Designing a minibinder against an Imm33 domain-containing protein

The target was an immunity protein Imm33 domain-containing protein from uncultured Capnocytophaga sp.

Target sequence: MTNSICEAFHSAYVPIEENAPVICIGSLSEAPIYGSKITDWDENGEEFSIWYLTFGEEVAEETPEEVLTVTELLQQRPILSDFLHLEADFCFIIEADGSYDVFKDS

Starting binder sequence: NEELEALMEAYLEAMREELRAMREELRAAKEALIEEGTEEAWRRYKRVRRRYYHYLVMYVRAKRQFRRILRRLRQ

Backbone model:
Amino acid sequence: MTNSICEAFHSAYVPIEENAPVICIGSLSEAPIYGSKITDWDENGEEFSIWYLTFGEEVAEETPEEVLTVTELLQQRPILSDFLHLEADFCFIIEADGSYDVFKDS
Amino acid sequence: NEELEALMEAYLEAMREELRAMREELRAAKEALIEEGTEEAWRRYKRVRRRYYHYLVMYVRAKRQFRRILRRLRQ
Repeated sequence: MTNSICEAFHSAYVPIEENAPVICIGSLSEAPIYGSKITDWDENGEEFSIWYLTFGEEVAEETPEEVLTVTELLQQRPILSDFLHLEADFCFIIEADGSYDVFKDS
Repeated sequence: NEELEALMEAYLEAMREELRAMREELRAAKEALIEEGTEEAWRRYKRVRRRYYHYLVMYVRAKRQFRRILRRLRQ
């Protein structure tokens, strides 16, 4: 399975579960949207990755984190559906006008 | 302008070096949390994780700004 963002930026297509958690910072209506797929480790030392999204410019470092499911997130910001299939260590920015860029971290 | 491009790349490389260091710190903080299981280890892990993510946002912002500048110079 593929999509245009994964193809354009040379990412494998990664399926994501509808109930997968996404960590969100800031008000979901704000732009730009910064996204980073961060590698973490569970209790057994096994790697997993999770999306961190920041909504808005200049969001304070102490702003609380909120956890949403993929389904909940896409109901409010459907543009994200094209980006959440990127593999670990990818980052993106989506501007208010819908323009975007994608980077692999490192 | 070759000098400007070189300066922007050096700035981004310095940020990447910092991000690599923060990633190692995050891994170490997570390992410590798993081993110790204390509230202090958990608070340290959360702090390191948030700082790392905040720096990633700054890095993405810098990359986008530099690409905008280079686009204008090539007009």

All structures and binding effects described here were computed, not measured.

1. With R67K, predicted binding to the target got better. On the binder's second helix, Arg67 had formed a salt bridge with target Asp101 and rested against Phe103. Lysine kept the bridge without the Phe103 contact, while binder Arg23 gained links to target Thr39 and Asp89. Either positive side chain evidently suited the aspartate, though the source of the gain was unclear. The edit was kept.

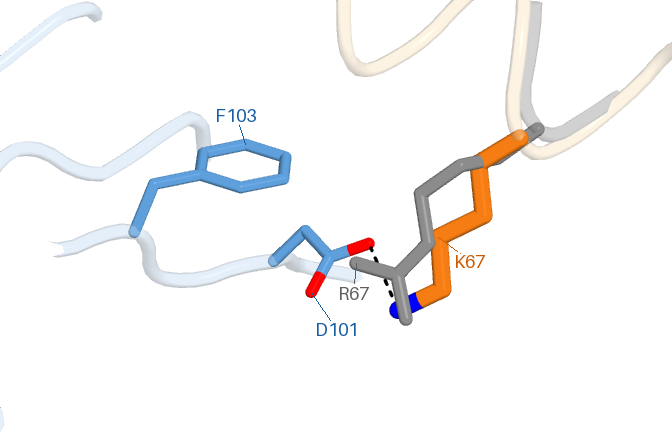
R67K is shown beside target Asp101 and Phe103, with the old side chain in gray, the new one in orange and target residues in blue. These views use one predicted model apiece and draw its polar contacts as dashes; the text counts only contacts that most of the models share.

2. Once Y53D was made, the modelled interaction was severely undermined. Tyr53, also on the second helix, had lain against target Ile25, Ser36, Ile38, Tyr52 and Thr54, hydrogen bonding to Thr54 and nearby backbone. Aspartate touched only target Tyr52 and sat close to Glu65. A negative charge on a largely nonpolar patch, beside another acid, probably explained the penalty. The edit was dropped.

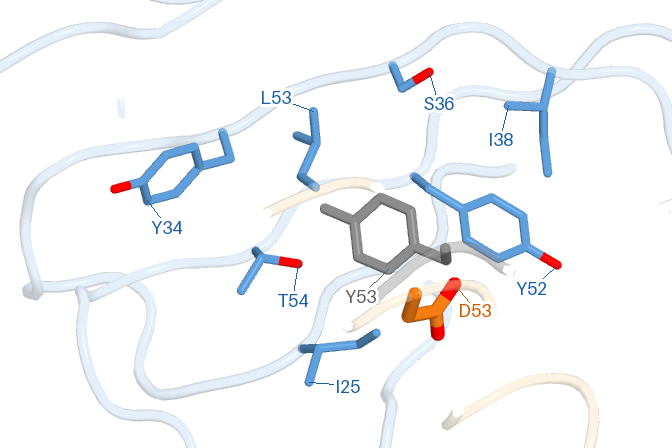
Y53D is shown with target Ile25, Ser36, Ile38, Tyr52 and Thr54.

3. The R50N variant was predicted to bind less strongly than the best design so far. Binder Arg50 had reached across target Ile25 to hydrogen bond with the loop backbone at Glu61 and Thr63. Asparagine only grazed Glu61 and Glu65, and was probably too short to reach the same backbone groups. Arginine stayed.

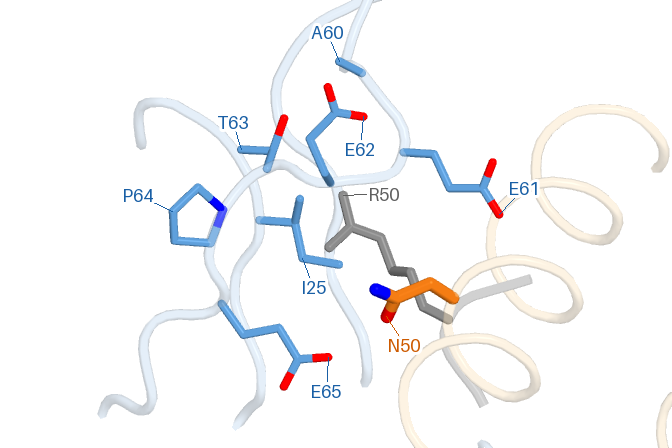
R50N is shown with target Ile25, Glu61, Thr63 and Glu65.

4. With Y53V, computed binding got better. Valine gave up the tyrosine's hydrogen bonds and kept only the contacts with target Ile38 and Tyr52, while binder Arg50 settled against target Glu61. Set beside the aspartate result, this suggested that the site needed an uncharged, hydrophobic group more than those bonds. Why the smaller residue did better was not evident from the contacts. The edit was carried forward.

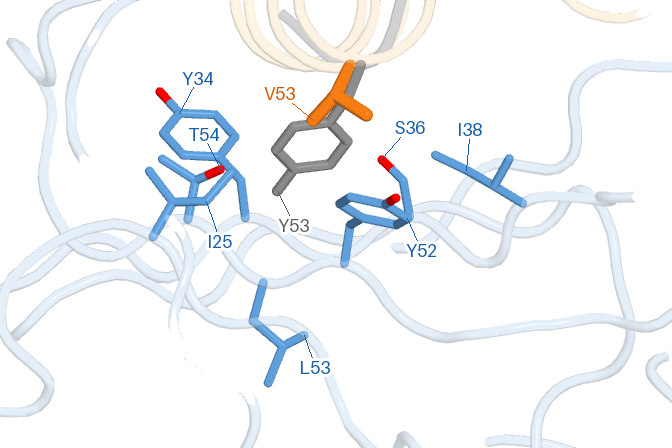
Y53V is shown with target Ile25, Ile38, Tyr52 and Thr54.

5. Once R49I was made, the predicted interaction was badly weakened, and the binder could no longer be placed reliably. Arg49, on the second helix, had leaned on target Tyr52, hydrogen bonded to it and formed a salt bridge with Glu65. Isoleucine could supply neither polar interaction, which suggested that they helped anchor the helix. The edit was discarded.

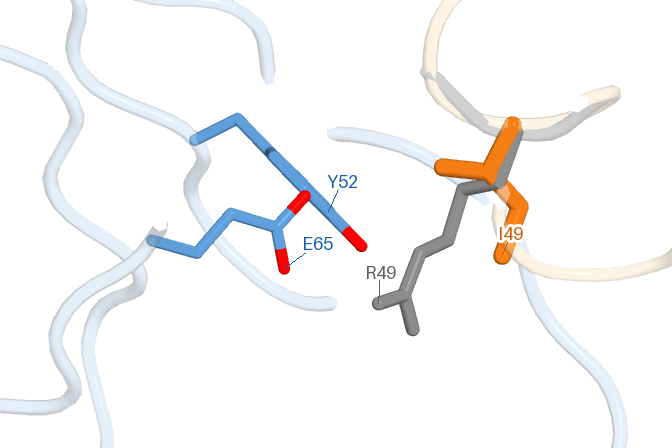
R49I is shown near target Tyr52 and Glu65, with the variant laid onto the earlier design's pose.

6. The K63A variant was expected to bind more strongly. Binder Lys63 had touched target Phe103 without forming a salt bridge, and alanine kept that contact. Elsewhere, binder Arg16, Leu56 and Tyr59 gained contacts with target Ser106, Asp105 and Cys91 respectively, although Arg50 and Arg61 lost some packing. A small, helix-favoring residue may have fitted the aromatic ring better than a long, charged one. The edit was kept.

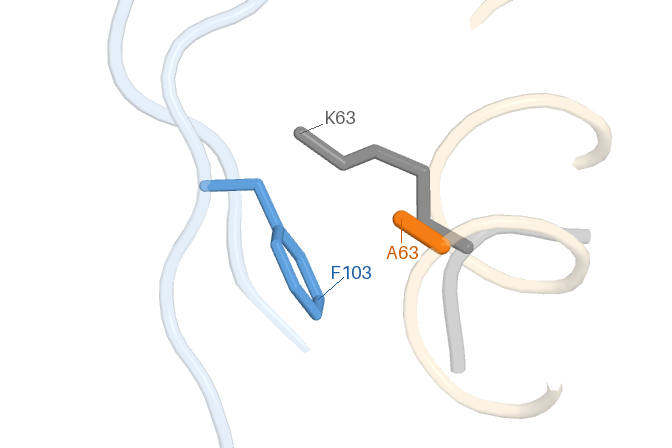
K63A is shown against target Phe103.

7. With V60T, predicted binding stayed about where it was. Binder Val60 had sat among target Tyr34, Cys91, Ile93 and Phe103, a mostly hydrophobic patch on the strands. Threonine retained these neighbors and added Phe92. Its similar size and branched shape probably made the hydroxyl tolerable. The best design so far kept valine.

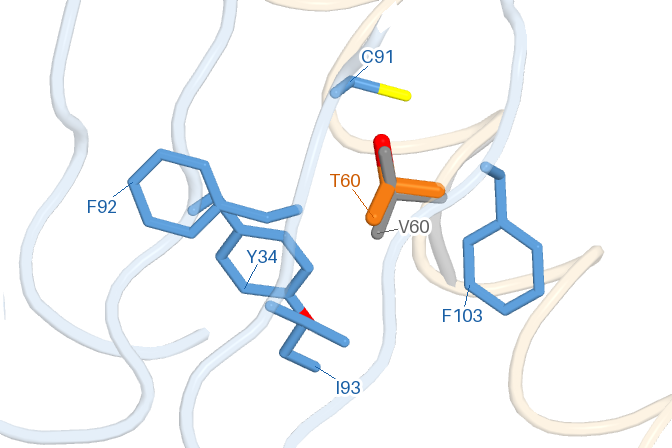
V60T is shown among target Tyr34, Cys91, Phe92, Ile93 and Phe103.

8. Once R27K was made, the modelled interaction was essentially preserved. At this position on the binder's first helix, both arginine and lysine lay against target Trp41. Either could offer the ring a long aliphatic stem and a positive charge, which probably made them interchangeable. The edit was not adopted.

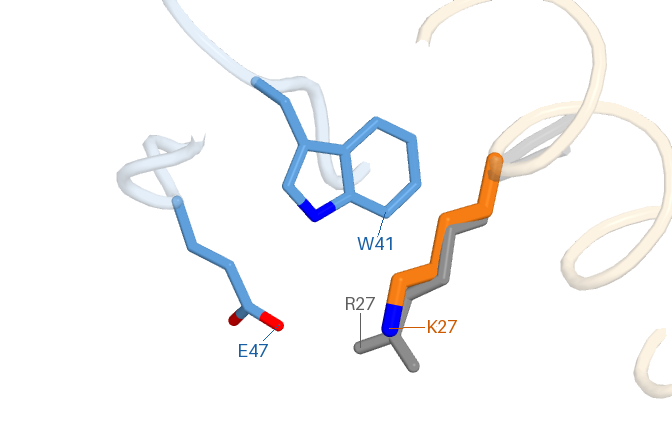
R27K is shown with target Trp41 and Glu47.

9. The I34R+R50H+V60I+R61N variant was predicted to bind less strongly. Binder residue 34, on the first helix, traded target Glu43 for Gly45. His50 still hydrogen bonded to the target loop, at Val59 and Glu61, but lost Ile25 and the backbone bonds to Ala60 and Thr63. Ile60 kept valine's neighbors, and Asn61 retained a hydrogen bond to target Tyr34 but lost the salt bridge with Glu57. Removing the arginines from an acidic region was a plausible cause, although no single edit could be blamed. None was kept.

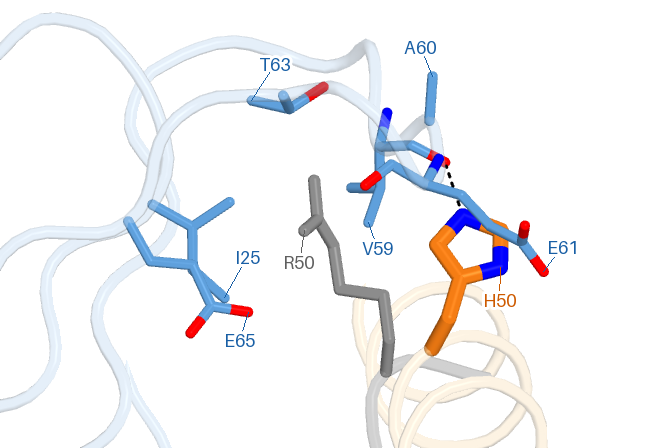
R50H is shown with target Ile25, Val59, Ala60, Glu61 and Thr63.

10. With V53W, computed binding stayed roughly level. Binder Val53 had touched only target Tyr52 in the best design so far. Tryptophan also spread over Ile23, Cys24, Ile25, Ile38, Leu53 and Glu65, and hydrogen bonded to Thr54. The site thus appeared to have room for a large hydrophobic ring, but the wider footprint brought no clear benefit. Valine remained.

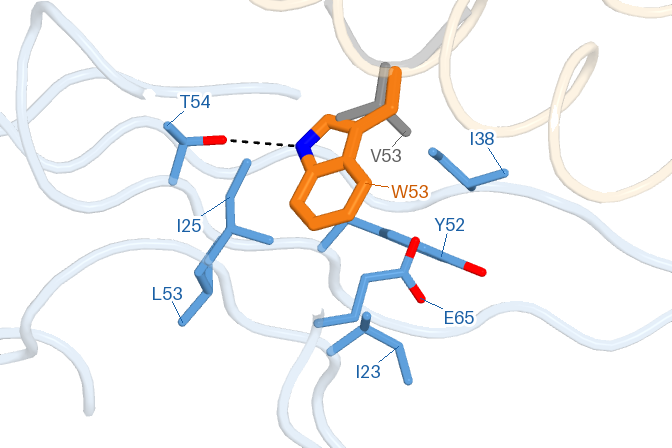
V53W is shown with target Ile23, Ile25, Ile38, Tyr52 and Thr54.

11. Once I34V+Y45F+L56K+V60T was made, the predicted interaction was strengthened. Binder Val34 lost steady contact with the target, and Phe45 gave up the tyrosine's hydrogen bond to target Asp40. Leu56 had merely touched target Ser36 and Asp105, whereas Lys56 lay along Ser36 and Ile38, hydrogen bonded to the Lys37 backbone and formed a salt bridge with Asp105. Thr60 again added target Phe92. The lysine's chemistry suited this mixed surface, and V60T alone had been neutral, but the gain could only be assigned to the set. All four edits were carried forward.

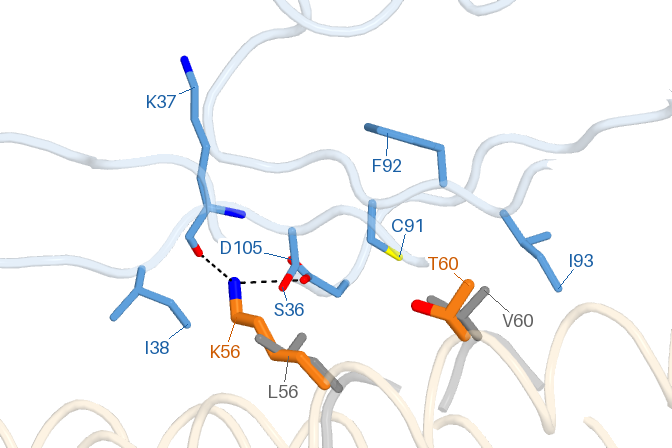
V60T and L56K are shown with target Ser36, Lys37, Ile38, Phe92 and Asp105.

12. The R61F variant was expected to bind far less strongly. Binder Arg61 had rested on target Tyr34, hydrogen bonded to it and paired with Glu57. Phenylalanine instead met target Phe92, Ile93 and Phe103. Further along the helix, Arg49 lost its hydrogen bond to target Tyr52 and Arg50 its salt bridge with Glu65. The new hydrophobic contacts apparently could not replace the polar ones, and the edit was dropped.

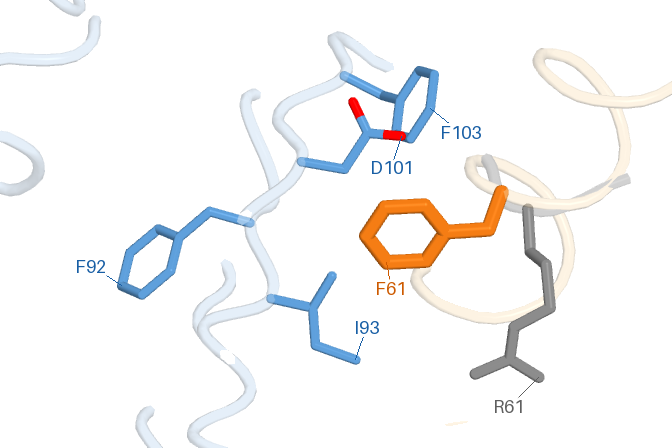
R61F is shown with target Phe92, Ile93 and Phe103, with the old binder laid onto the new pose.

13. With R61Y, modelled binding got much worse. Tyrosine touched target Pro32, Glu57 and Ile93 and hydrogen bonded to the Gly56 backbone, but arginine's salt bridge and its hold on Tyr34 were gone. The binder shifted, taking its Leu26 and Arg27 off target Trp41. As with asparagine and phenylalanine, the missing positive charge beside Glu57 offered a likely explanation. Arginine was retained.

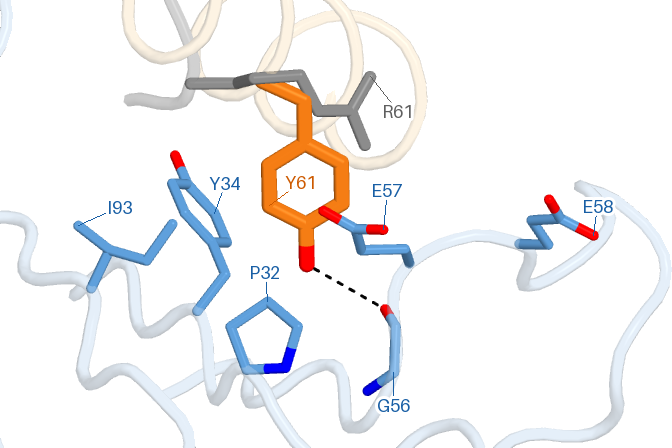
R61Y is shown with target Pro32, Tyr34, Gly56, Glu57 and Ile93.

14. Once R49F was made, the predicted interaction was severely undermined, leaving no dependable binding arrangement. Binder Arg49 had by then been touching target Ile38 as well as bonding to Tyr52 and Glu65. An aromatic ring did no better than isoleucine, supporting the inference that this position needed charge and hydrogen bonding beyond hydrophobic bulk. The edit was discarded.

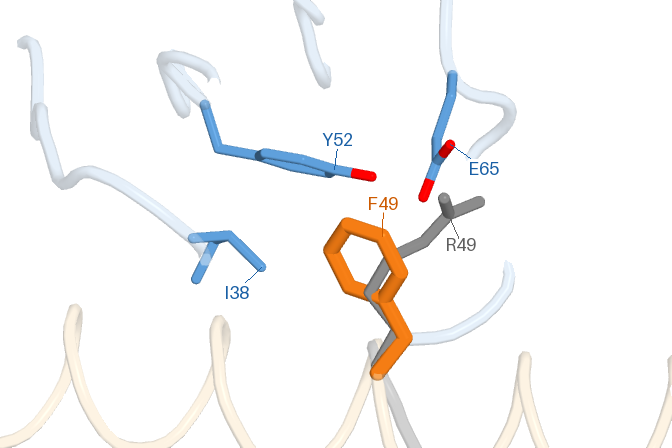
R49F is shown near target Ile38, Tyr52 and Glu65, with the variant laid onto the earlier design's pose.

15. The L19V variant was predicted to bind about as strongly as the best design so far. Leu19, on the first helix, had only skimmed target Asp105, and valine made similarly faint contact with Asp105 and Ser106. The position probably lay too near the edge of the interface for this small change to matter. Leucine stayed.

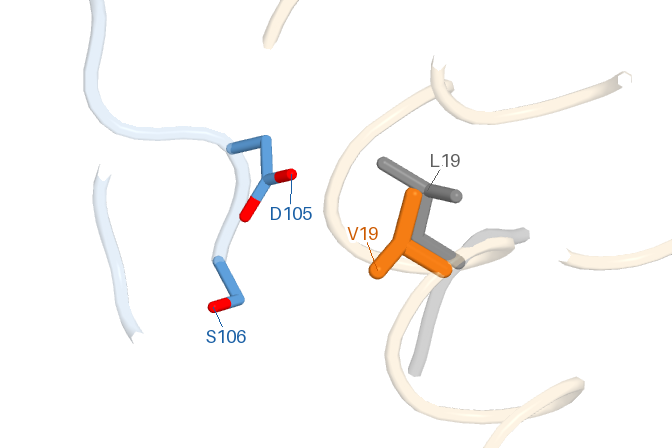
L19V is shown near target Asp105 and Ser106.

16. With K56P, computed binding got worse. Proline kept only the contact with target Ser36, losing the lysine's links to Lys37, Ile38 and Asp105. Binder Arg49 and Arg50 also lost contacts. Proline lacks a backbone amide hydrogen and tends to bend helices, so the cost may have reflected distortion as well as the missing side chain. The edit was dropped.

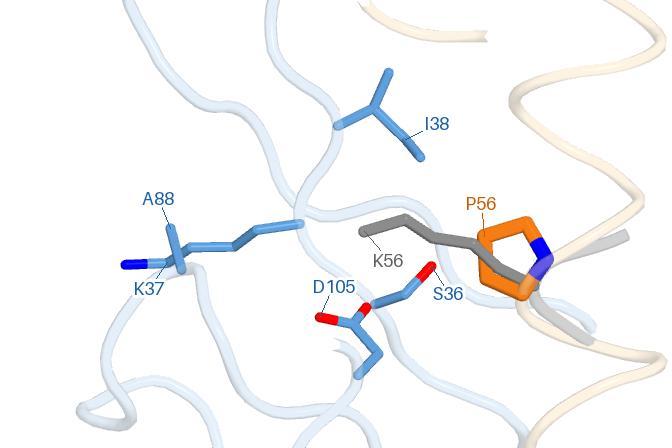
K56P is shown with target Ser36, Lys37, Ile38 and Asp105.

17. Once Y52M was made, the modelled interaction was largely preserved. The binder's own Tyr52, on the second helix, had rested against target Ile38, and methionine did the same. A nonpolar contact seemed sufficient, with no need for a ring or hydroxyl. The edit was not adopted.

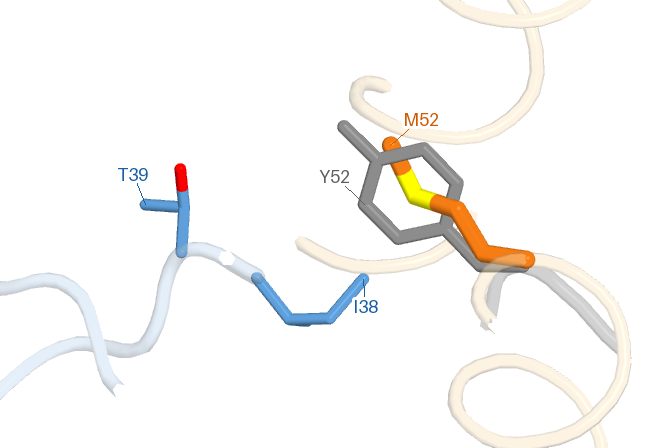
Y52M is shown with target Ile38 and Thr39.

18. The T60M variant was expected to bind less strongly. Methionine still met target Tyr34, Cys91, Ile93 and Phe103 but lost Phe92, and binder Lys30 lost its salt bridge with target Asp40 while Arg49 gained one. Since valine and threonine had performed alike, the longer side chain probably fitted less well and nudged the binder. Threonine remained.

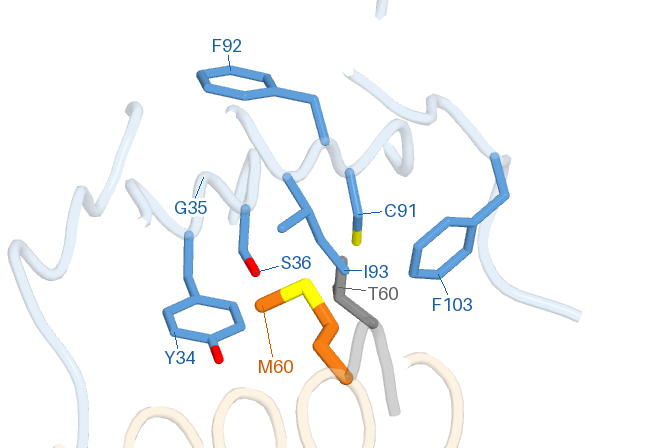
T60M is shown among target Tyr34, Cys91, Phe92, Ile93 and Phe103.

The best design overall was variant 11, carrying I34V+Y45F+Y53V+L56K+V60T+K63A+R67K. It was predicted to bind far better than the starting design, with a confidently modelled interface.

Final binder sequence: NEELEALMEAYLEAMREELRAMREELRAAKEALVEEGTEEAWRRFKRVRRRYVHYKVMYTRAARQFKRILRRLRQ

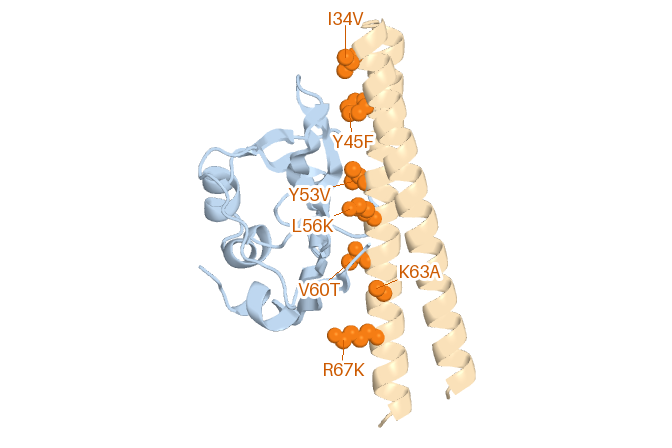
The whole final complex is shown with the target in pale blue, the binder in pale orange and the side chains that differ from the start as orange spheres.

The predictions favored a helix laid across the target's strands, with positive side chains reaching the surrounding acids. The clearest preferences were for binder Arg49 at target Tyr52 and Glu65, Arg61 at Tyr34 and Glu57, and Arg50 at the loop backbone from Ala60 to Thr63. Binder Lys56 paired with target Asp105, and Lys67 with Asp101. Binder Arg64 and Arg68 bridged to target Glu95, and Lys30 to Asp40, although these three positions were never varied.

Between the charged contacts, the predictions favored uncharged side chains: valine or tryptophan at binder position 53 over target Ile38 and Tyr52, compact valine or threonine at 60 near Cys91 and Ile93, and alanine at 63 against Phe103. Binder position 52 accepted tyrosine or methionine, and 27 accepted arginine or lysine against target Trp41. The predictions argued against hydrophobic or aromatic replacements for binder Arg49 and Arg61, a short side chain at 50, an acid at 53, proline at 56 and a long side chain at 60.